# Minibinder variants against a RES/Xre antitoxin

The target was the antitoxin of a type II RES/Xre toxin-antitoxin system from the Telluria group.

Target sequence: MVAFAGDTGELIHQMRAGTPVRAIAGVAAKLGVSEEKLFELLRLPECNMNSRIVKDDLLSPTEQDRIYRAEKVLEKALAVLEDRDAARTWLRQSNRSIGGEAPLELLDTEVGYELVMDTLGRIEYGVIS

Starting binder: SRNYTPEERRIYDIIEKIDDALPGEDVEFSRALLRKLVDRIIERRMPEKREEFEELLEEIFRR

Predicted starting complex, target first:
């Protein structure tokens, strides 16, 4: 048995415990969008966020998954583009190489998420190769 | 349109691949970002070739 140390073990614990709804504000701020716009882009049903925040509710499994993907693609875009405003814009604007939708709009499926990450990888390959 | 050297063709292909990954709706955003990324590639990978690429870069980034 291998002892866990570092971020991976902590992430597994956090995901099993659930993510508080109040975390959405931080993610939306990082992406430069309102919480309502974030849910629209991620194809999540609009929820009563004010009530849920007051109650300290957890995100649903679907909400948690798509929010996690949004954080991961933002992290990758920041690393590749090295420009916060460019990363935000790239994630929000329609892009032909991924079917004419915004990258954030593709995170409702695993295939869409993989396509976004692959597209950023193509940019990364040009920069570091 | 002119004949490109093998190195010009290589950088041109890289530039096109990156450009295909950028949004198409905001031309000014996409061109500014592409220019930044290309400058970064040249600076990090082939700074000694920047003068060699100047004519090609001028062609690509003209309006």
């Amino acid at each position: 048995m291998v002892a866990f140390a570092g971020d991976t073990g902590e992430l597994i614990h956090q995901m099993r415990a659930g993510t508080p709804v109040r975390a959405i504000a931080g993610v939306a701020a990082k992406l430069g969008v309102s919480e309502e716009k974030l849910f629209e882009l991620l194809r999540l049903p609009e929820c009563n966020m004010n009530s849920r925040i007051v109650k300290d509710d957890l995100l649903s499994p679907t909400e948690q998954d798509r929010i996690y993907r949004a954080e991961k693609v933002l992290e990758k875009a920041l690393a590749v583009l090295e420009d916060r405003d460019a990363a935000r814009t790239w994630l929000r604007q329609s892009n032909r190489s991924i079917g004419g939708e915004a990258p954030l709009e593709l995170l409702d499926t695993e295939v869409g998420y993989e396509l976004v990450m692959d597209t950023l990888g193509r940019i990364e390959y040009g920069v570091i190769s | 349109s002119r004949n490109y050297t093998p190195e010009e063709r290589r950088i041109y292909d890289i530039i096109e691949k990156i450009d295909d990954a950028l949004p198409g709706e905001d031309v000014e955003f996409s061109r500014a970002l592409l220019r930044k990324l290309v400058d970064r590639i040249i600076e990090r990978r082939m700074p000694e070739k920047r003068e060699e690429f100047e004519e090609l870069l001028e062609e690509i980034f003209r309006r």

All structures and outcomes here were computed predictions, and none was tested by experiment.

## 1. Arg40→Met and Arg44→Glu

Swapping Arg40→Met and Arg44→Glu in the binder's second helix was predicted to diminish binding sharply. In the starting design, the initial parent, Arg40 hydrogen-bonded to the backbone of target Val80 and Leu81, while Arg44 formed a salt bridge with target Glu82. The variant could not be placed reliably. Methionine's side chain cannot donate those bonds, and glutamate may have repelled Glu82.

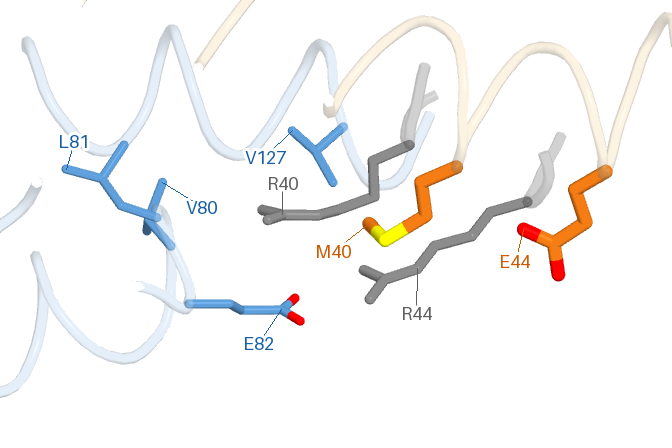
Arg40→Met and Arg44→Glu overlaid on the parent's pose, with old side chains gray, new ones orange, and target Val80, Leu81, Glu82 and Val127 blue. Dashes in these pictures mark polar contacts in a single prediction; a bond that most other predictions lack is treated as absent in the text.

## 2. Arg40→Met

With Arg40→Met alone, predicted binding was also far weaker than the parent's. No dependable pose emerged even with binder Arg44 intact, suggesting that Arg40's hydrogen bonds to the target backbone were an anchor that a nonpolar chain could not replace.

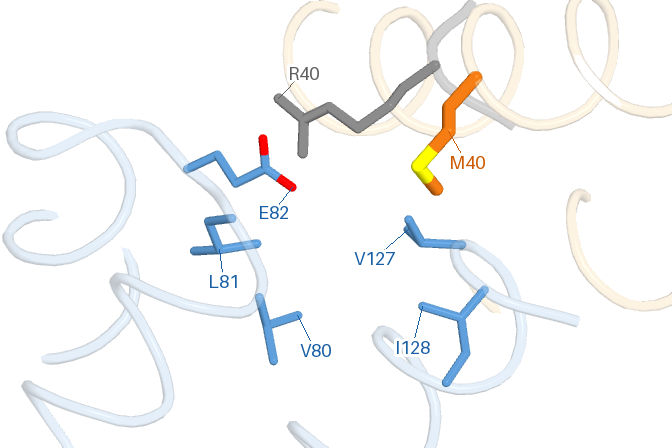
Arg40→Met overlaid on the parent's pose beside target Val80, Leu81 and Glu82.

## 3. Arg45→Ile

Further along the second helix, Arg45→Ile was expected to hurt badly. Arginine had rested against target Ile128 and hydrogen-bonded to its backbone, whereas the variant's placement was uncertain. The site probably needed a polar group that the short, branched isoleucine lacked.

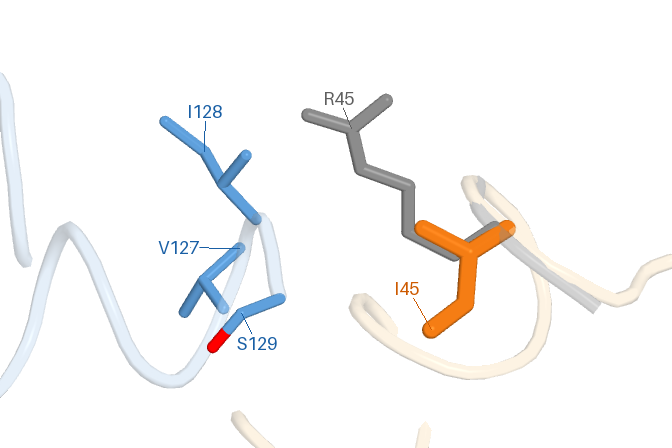
Arg45→Ile near target Val127, Ile128 and Ser129.

## 4. Arg10→Glu and Lys36→Arg

The modelled interaction got weaker with Arg10→Glu in the binder's first helix and Lys36→Arg in its second. Neither residue at position 10 touched the target consistently, and Arg36 kept lysine's salt bridge to target Asp83. Binder Arg40, however, lost its bond to the backbone of target Leu81, a possible cause that could not be assigned to either swap.

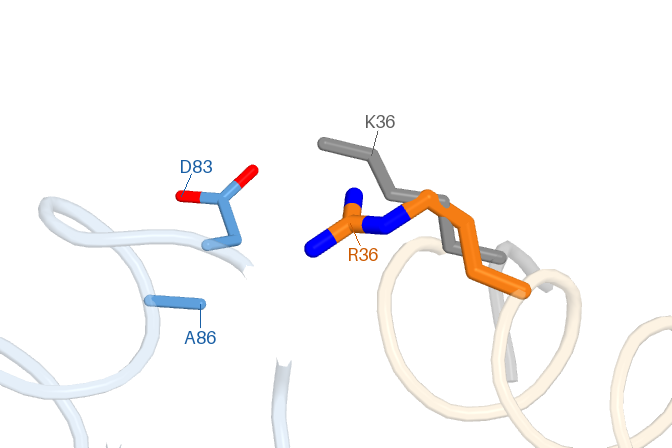
Lys36→Arg beside target Asp83 and Ala86.

## 5. Arg45→Gln

Arg45→Gln left predicted binding about level, and the parent stayed. Glutamine gave up the packing against target Ile128 but hydrogen-bonded to the backbone of both Val127 and Ile128. Set beside the isoleucine result, this suggested that reaching the backbone with a hydrogen bond mattered more here than charge.

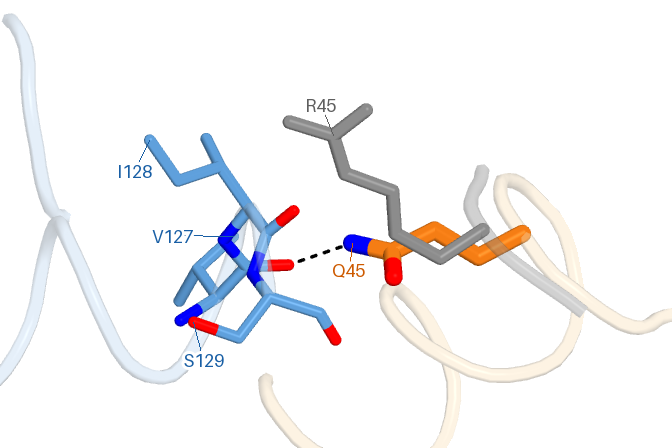
Arg45→Gln with target Val127, Ile128 and Ser129.

## 6. Ala21→Phe

Ala21→Phe, at the end of the first helix, made the design far less likely to bind, by the model. The residue kept its backbone bonds to target Trp90 and Asn95 and its contact with Ile123, and the ring also reached target Ser97, Thr119 and Arg122. Yet binder Ile14 came away from target Gly126, so the added bulk may have levered the helix outward.

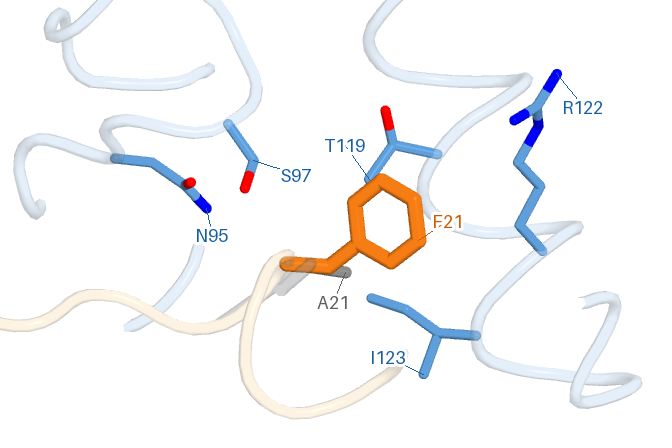
Ala21→Phe among target Asn95, Ser97, Thr119, Arg122 and Ile123.

## 7. Ile14→Arg

In the first helix, Ile14→Arg was expected neither to help nor to hurt, and the parent was retained. Arginine preserved isoleucine's contact with target Gly126, reached Ser129 and hydrogen-bonded to the backbone of both. The extra bonds brought no evident benefit by themselves.

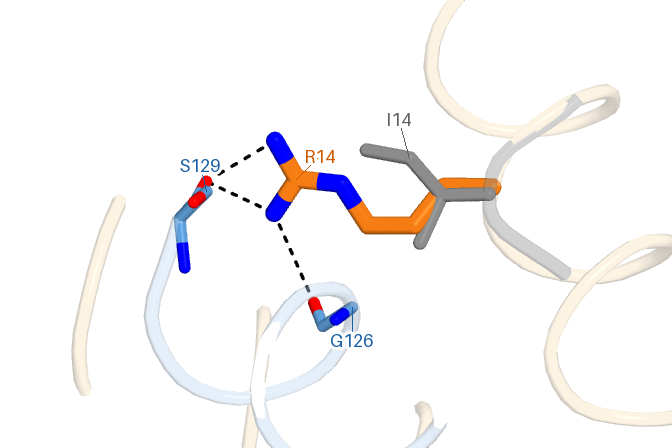
Ile14→Arg next to target Gly126 and Ser129.

## 8. Ile14→Arg and Arg45→Gln

Together, Ile14→Arg and Arg45→Gln were predicted to boost binding, and this variant became the parent. Arg14 now bonded to the backbone of target Gly126, Val127 and Ser129, while Gln45 bonded to that of Val127 in place of Ile128. Neither swap had helped alone. Perhaps removing the charge at position 45 let the new arginine settle against the end of the target chain.

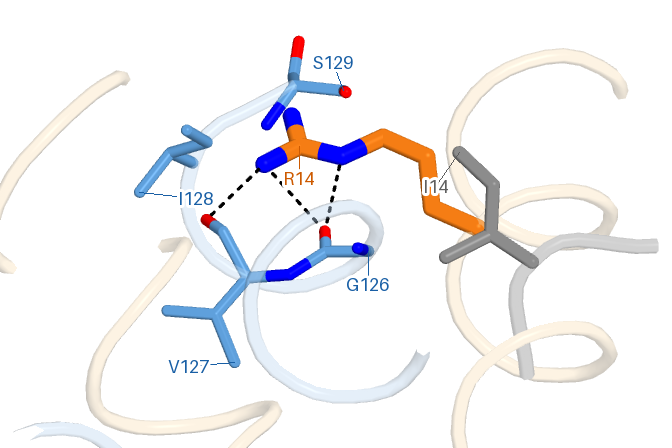
Ile14→Arg alongside target Gly126, Val127, Ile128 and Ser129.

## 9. Glu25→Thr and Leu37→Phe

Predicted binding was much weaker after Glu25→Thr in the binder's loop and Leu37→Phe in its second helix. Threonine traded packing against target Ser94 for a bond to its backbone. Phenylalanine kept leucine's contact with target Leu81 and added Ile123 and Val127, but binder Leu33 lost touch with Leu81. The ring may have crowded its neighbour, though neither swap was isolated.

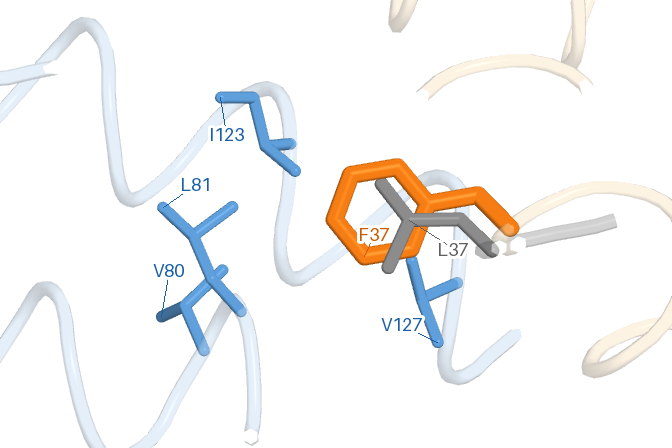
Leu37→Phe amid target Val80, Leu81, Ile123 and Val127.

## 10. Leu22→Tyr and Gln45→Asn

Pairing Leu22→Tyr in the loop with Gln45→Asn was expected to hurt greatly. Leucine had only grazed target Trp90, Asn95 and Ile123, and the variant had no trustworthy pose. Tyrosine may have been too large, or asparagine too short to reach the backbone of target Val127.

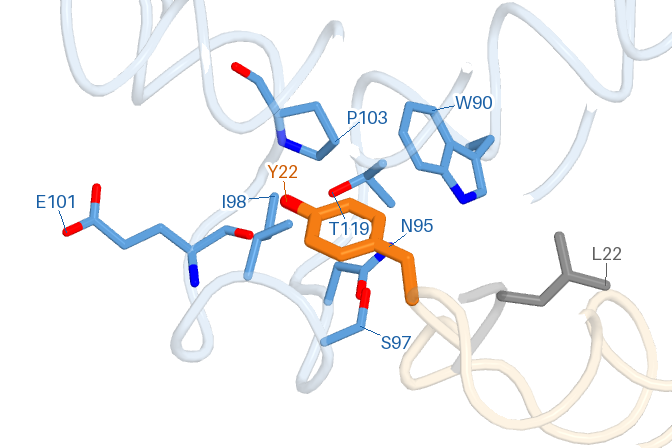
Leu22→Tyr overlaid on the parent's pose near target Trp90, Asn95, Ser97 and Ile98.

## 11. Arg14→Leu and Asp20→Asn

Two first-helix swaps, Arg14→Leu and Asp20→Asn, made the modelled interaction far weaker. Leucine merely leaned on target Gly126, losing all of arginine's bonds to the target backbone, while position 20 brushed target Ser97 as before. The lost bonds seemed the likelier cause, although removing aspartate's charge could have contributed.

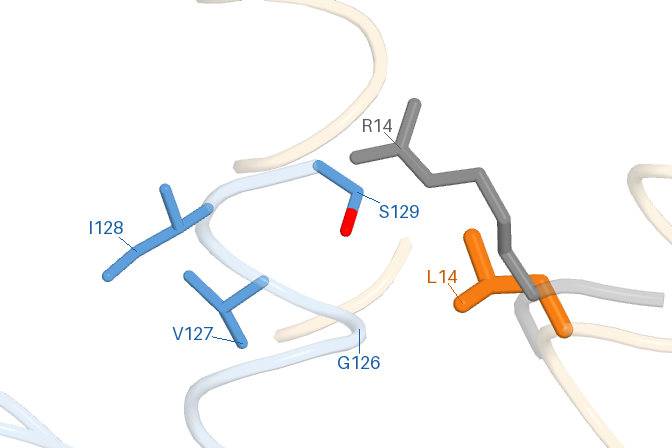
Arg14→Leu by target Gly126, Val127, Ile128 and Ser129.

## 12. Leu33→Ile

Leu33→Ile, in the second helix, was predicted to diminish binding. Leucine had touched target Leu81 and Ala86, but isoleucine reached only Ala86. Elsewhere, binder Arg40 gained a bond to the backbone of target Glu82, and binder Glu25 stopped packing against target Ser94. Branching nearer the backbone apparently suited this nonpolar patch less well.

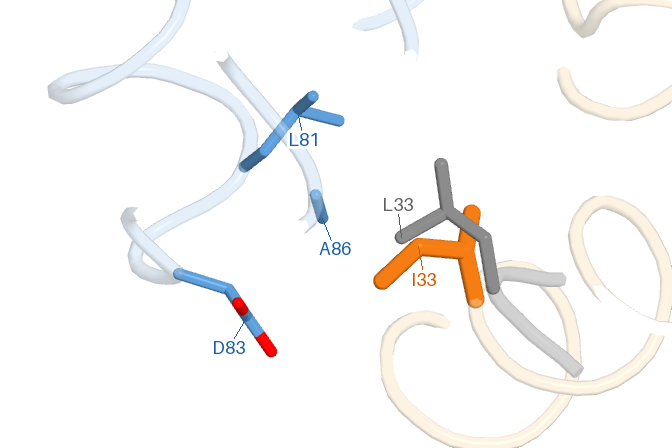
Leu33→Ile facing target Leu81, Asp83 and Ala86.

## 13. Ile18→Val and Leu22→Ser

With Ile18→Val in the first helix and Leu22→Ser in the loop, the design was much less likely to bind, by the model. Ile18 had lain against target Gly126 and Val127, and the variant could not be positioned with confidence. Both swaps removed nonpolar bulk, which may have loosened the interface or the binder's own fold.

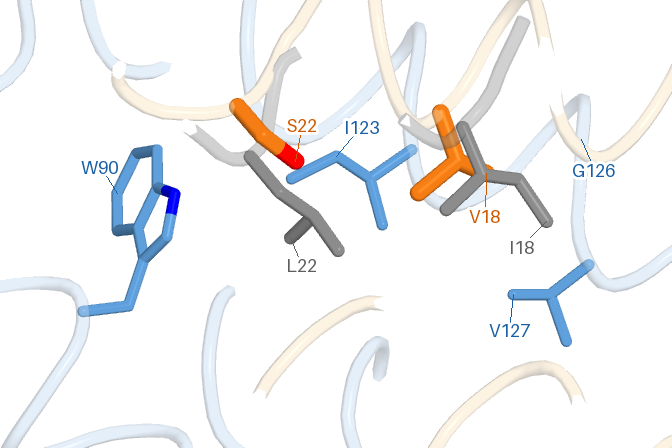
Ile18→Val and Leu22→Ser with target Trp90, Ile123, Gly126 and Val127.

## 14. Gly24→Asp

The loop swap Gly24→Asp made the modelled interaction stronger and joined Arg14 and Gln45 in the new parent. Glycine had scarcely met target Ser94 and Arg96. Aspartate made a backbone-to-backbone hydrogen bond with Ser94 and nestled against Arg96, bonding to its backbone and forming a salt bridge. Replacing flexible glycine may also have steadied the loop.

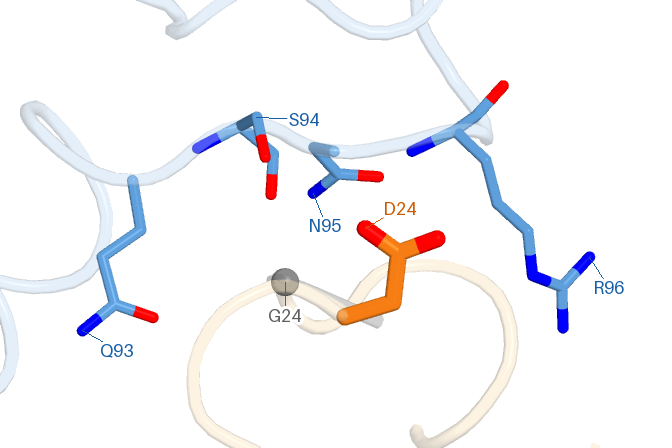
Gly24→Asp beside target Gln93, Ser94, Asn95 and Arg96.

## 15. Glu25→Leu and Ile41→Phe

Glu25→Leu in the loop and Ile41→Phe in the second helix were predicted to diminish binding severely. Leucine lost glutamate's bonds to target Ser94 and its contact with Gln93, though binder Asp26 gained contacts with Gln93. Phenylalanine still touched target Val127, but binder Arg14, Ile18 and Gln45 all lost their hold on that residue, possibly through crowding. Either disruption could have been responsible.

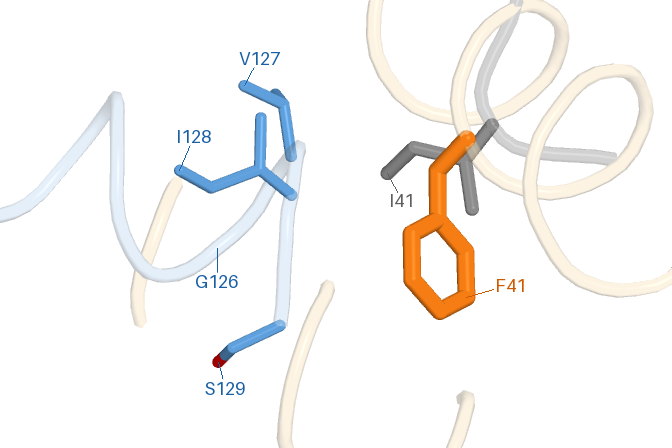
Ile41→Phe near target Gly126, Val127, Ile128 and Ser129.

## 16. Ala21→Ser and Ile41→Gln

Ala21→Ser and Ile41→Gln, one in each helix, gave weaker predicted binding. Serine reproduced alanine's contacts, glutamine added a bond to the backbone of target Val127, and binder Arg40 gained a salt bridge with target Glu82. However, binder Arg14 lost its bonds to target Gly126 and Val127, perhaps because glutamine competed for the same stretch of backbone.

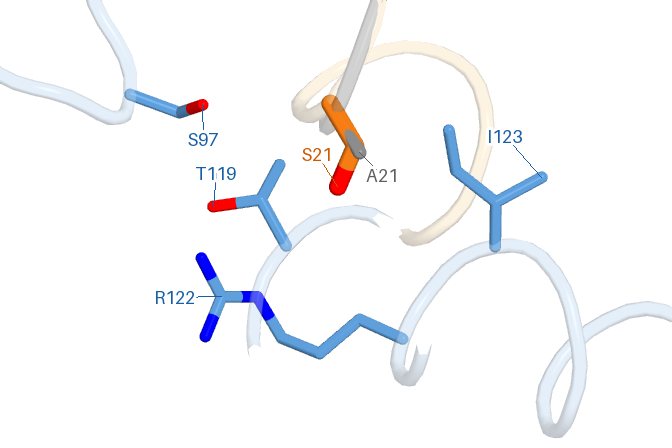
Ala21→Ser among target Ser97, Thr119, Arg122 and Ile123.

## 17. Asp24→Ser

After Asp24→Ser in the loop, the modelled interaction was essentially unchanged, and the parent kept aspartate. Serine retained the packing against target Arg96 and the bonds to the Ser94 and Arg96 backbone. The salt bridge disappeared, as did a bond from binder Glu25 to Ser94, so neither appeared essential.

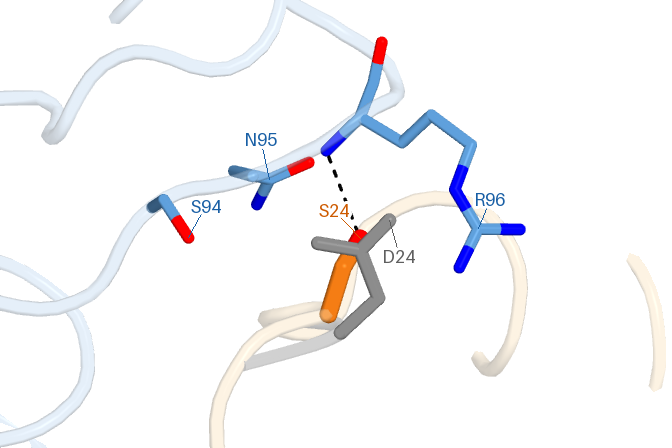
Asp24→Ser with target Ser94, Asn95 and Arg96.

## 18. Phe29→Leu and Leu37→Phe

In the second helix, Phe29→Leu with Leu37→Phe was expected to hurt considerably. Position 29 still met target Ala86 and Thr89, and Phe37 again spread from target Leu81 to Ile123 and Val127. Binder Leu33 and Arg40 lost their contacts with Leu81, although Arg40 gained a salt bridge with target Glu82, and binder Glu25 lost its bond to target Ser94's backbone. Both Phe37 variants thus separated Leu33 from Leu81, implicating the ring without proving it responsible.

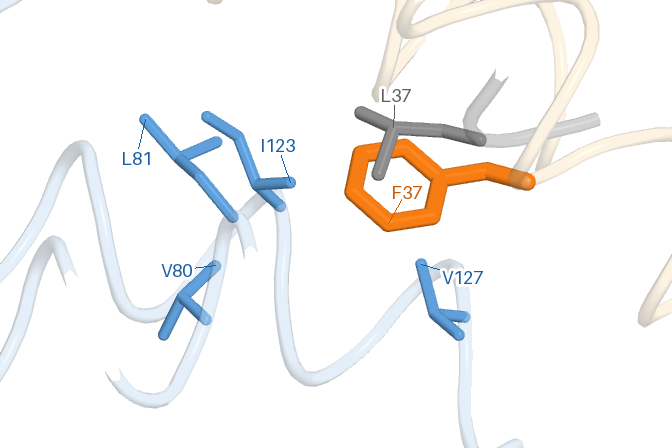
Leu37→Phe beside target Val80, Leu81, Ile123 and Val127.

## What the predictions favored

The best design came from variant 14 and carried Ile14→Arg, Gly24→Asp and Arg45→Gln. Its predicted binding was far stronger than the starting binder's, and its interface was modelled with confidence.

Final binder: SRNYTPEERRIYDRIEKIDDALPDEDVEFSRALLRKLVDRIIERQMPEKREEFEELLEEIFRR

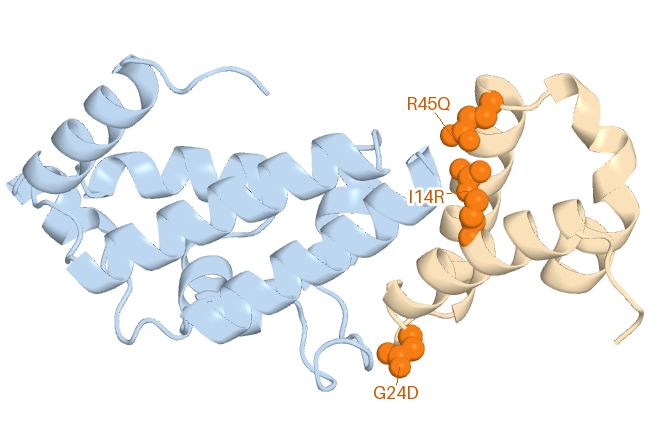
The final complex, with the target pale blue, the binder pale orange and the side chains changed from the start as orange spheres.

The predictions favored long polar side chains that reached the target's backbone: binder Arg40 at target Leu81, and binder Arg14 paired with Gln45 at the target's C-terminal end. At binder position 24, a small polar residue, aspartate or serine, suited the target loop around Ser94 and Arg96. Binder Lys36 and Arg44 supplied salt bridges to target Asp83 and Glu82, though neither was varied alone.

For nonpolar packing, the predictions favored keeping binder Ile18, Ala21, Phe29, Leu33, Leu37 and Ile41, with Leu22 alongside. The clearest things to avoid were nonpolar replacements at 40 or 45, a bulky ring at 21 and isoleucine at 33. Aromatic rings at 22, 37 or 41 and smaller residues at 18 and 22 also fared poorly, though only paired swaps tested them. New contacts generally failed to pay when they displaced existing ones.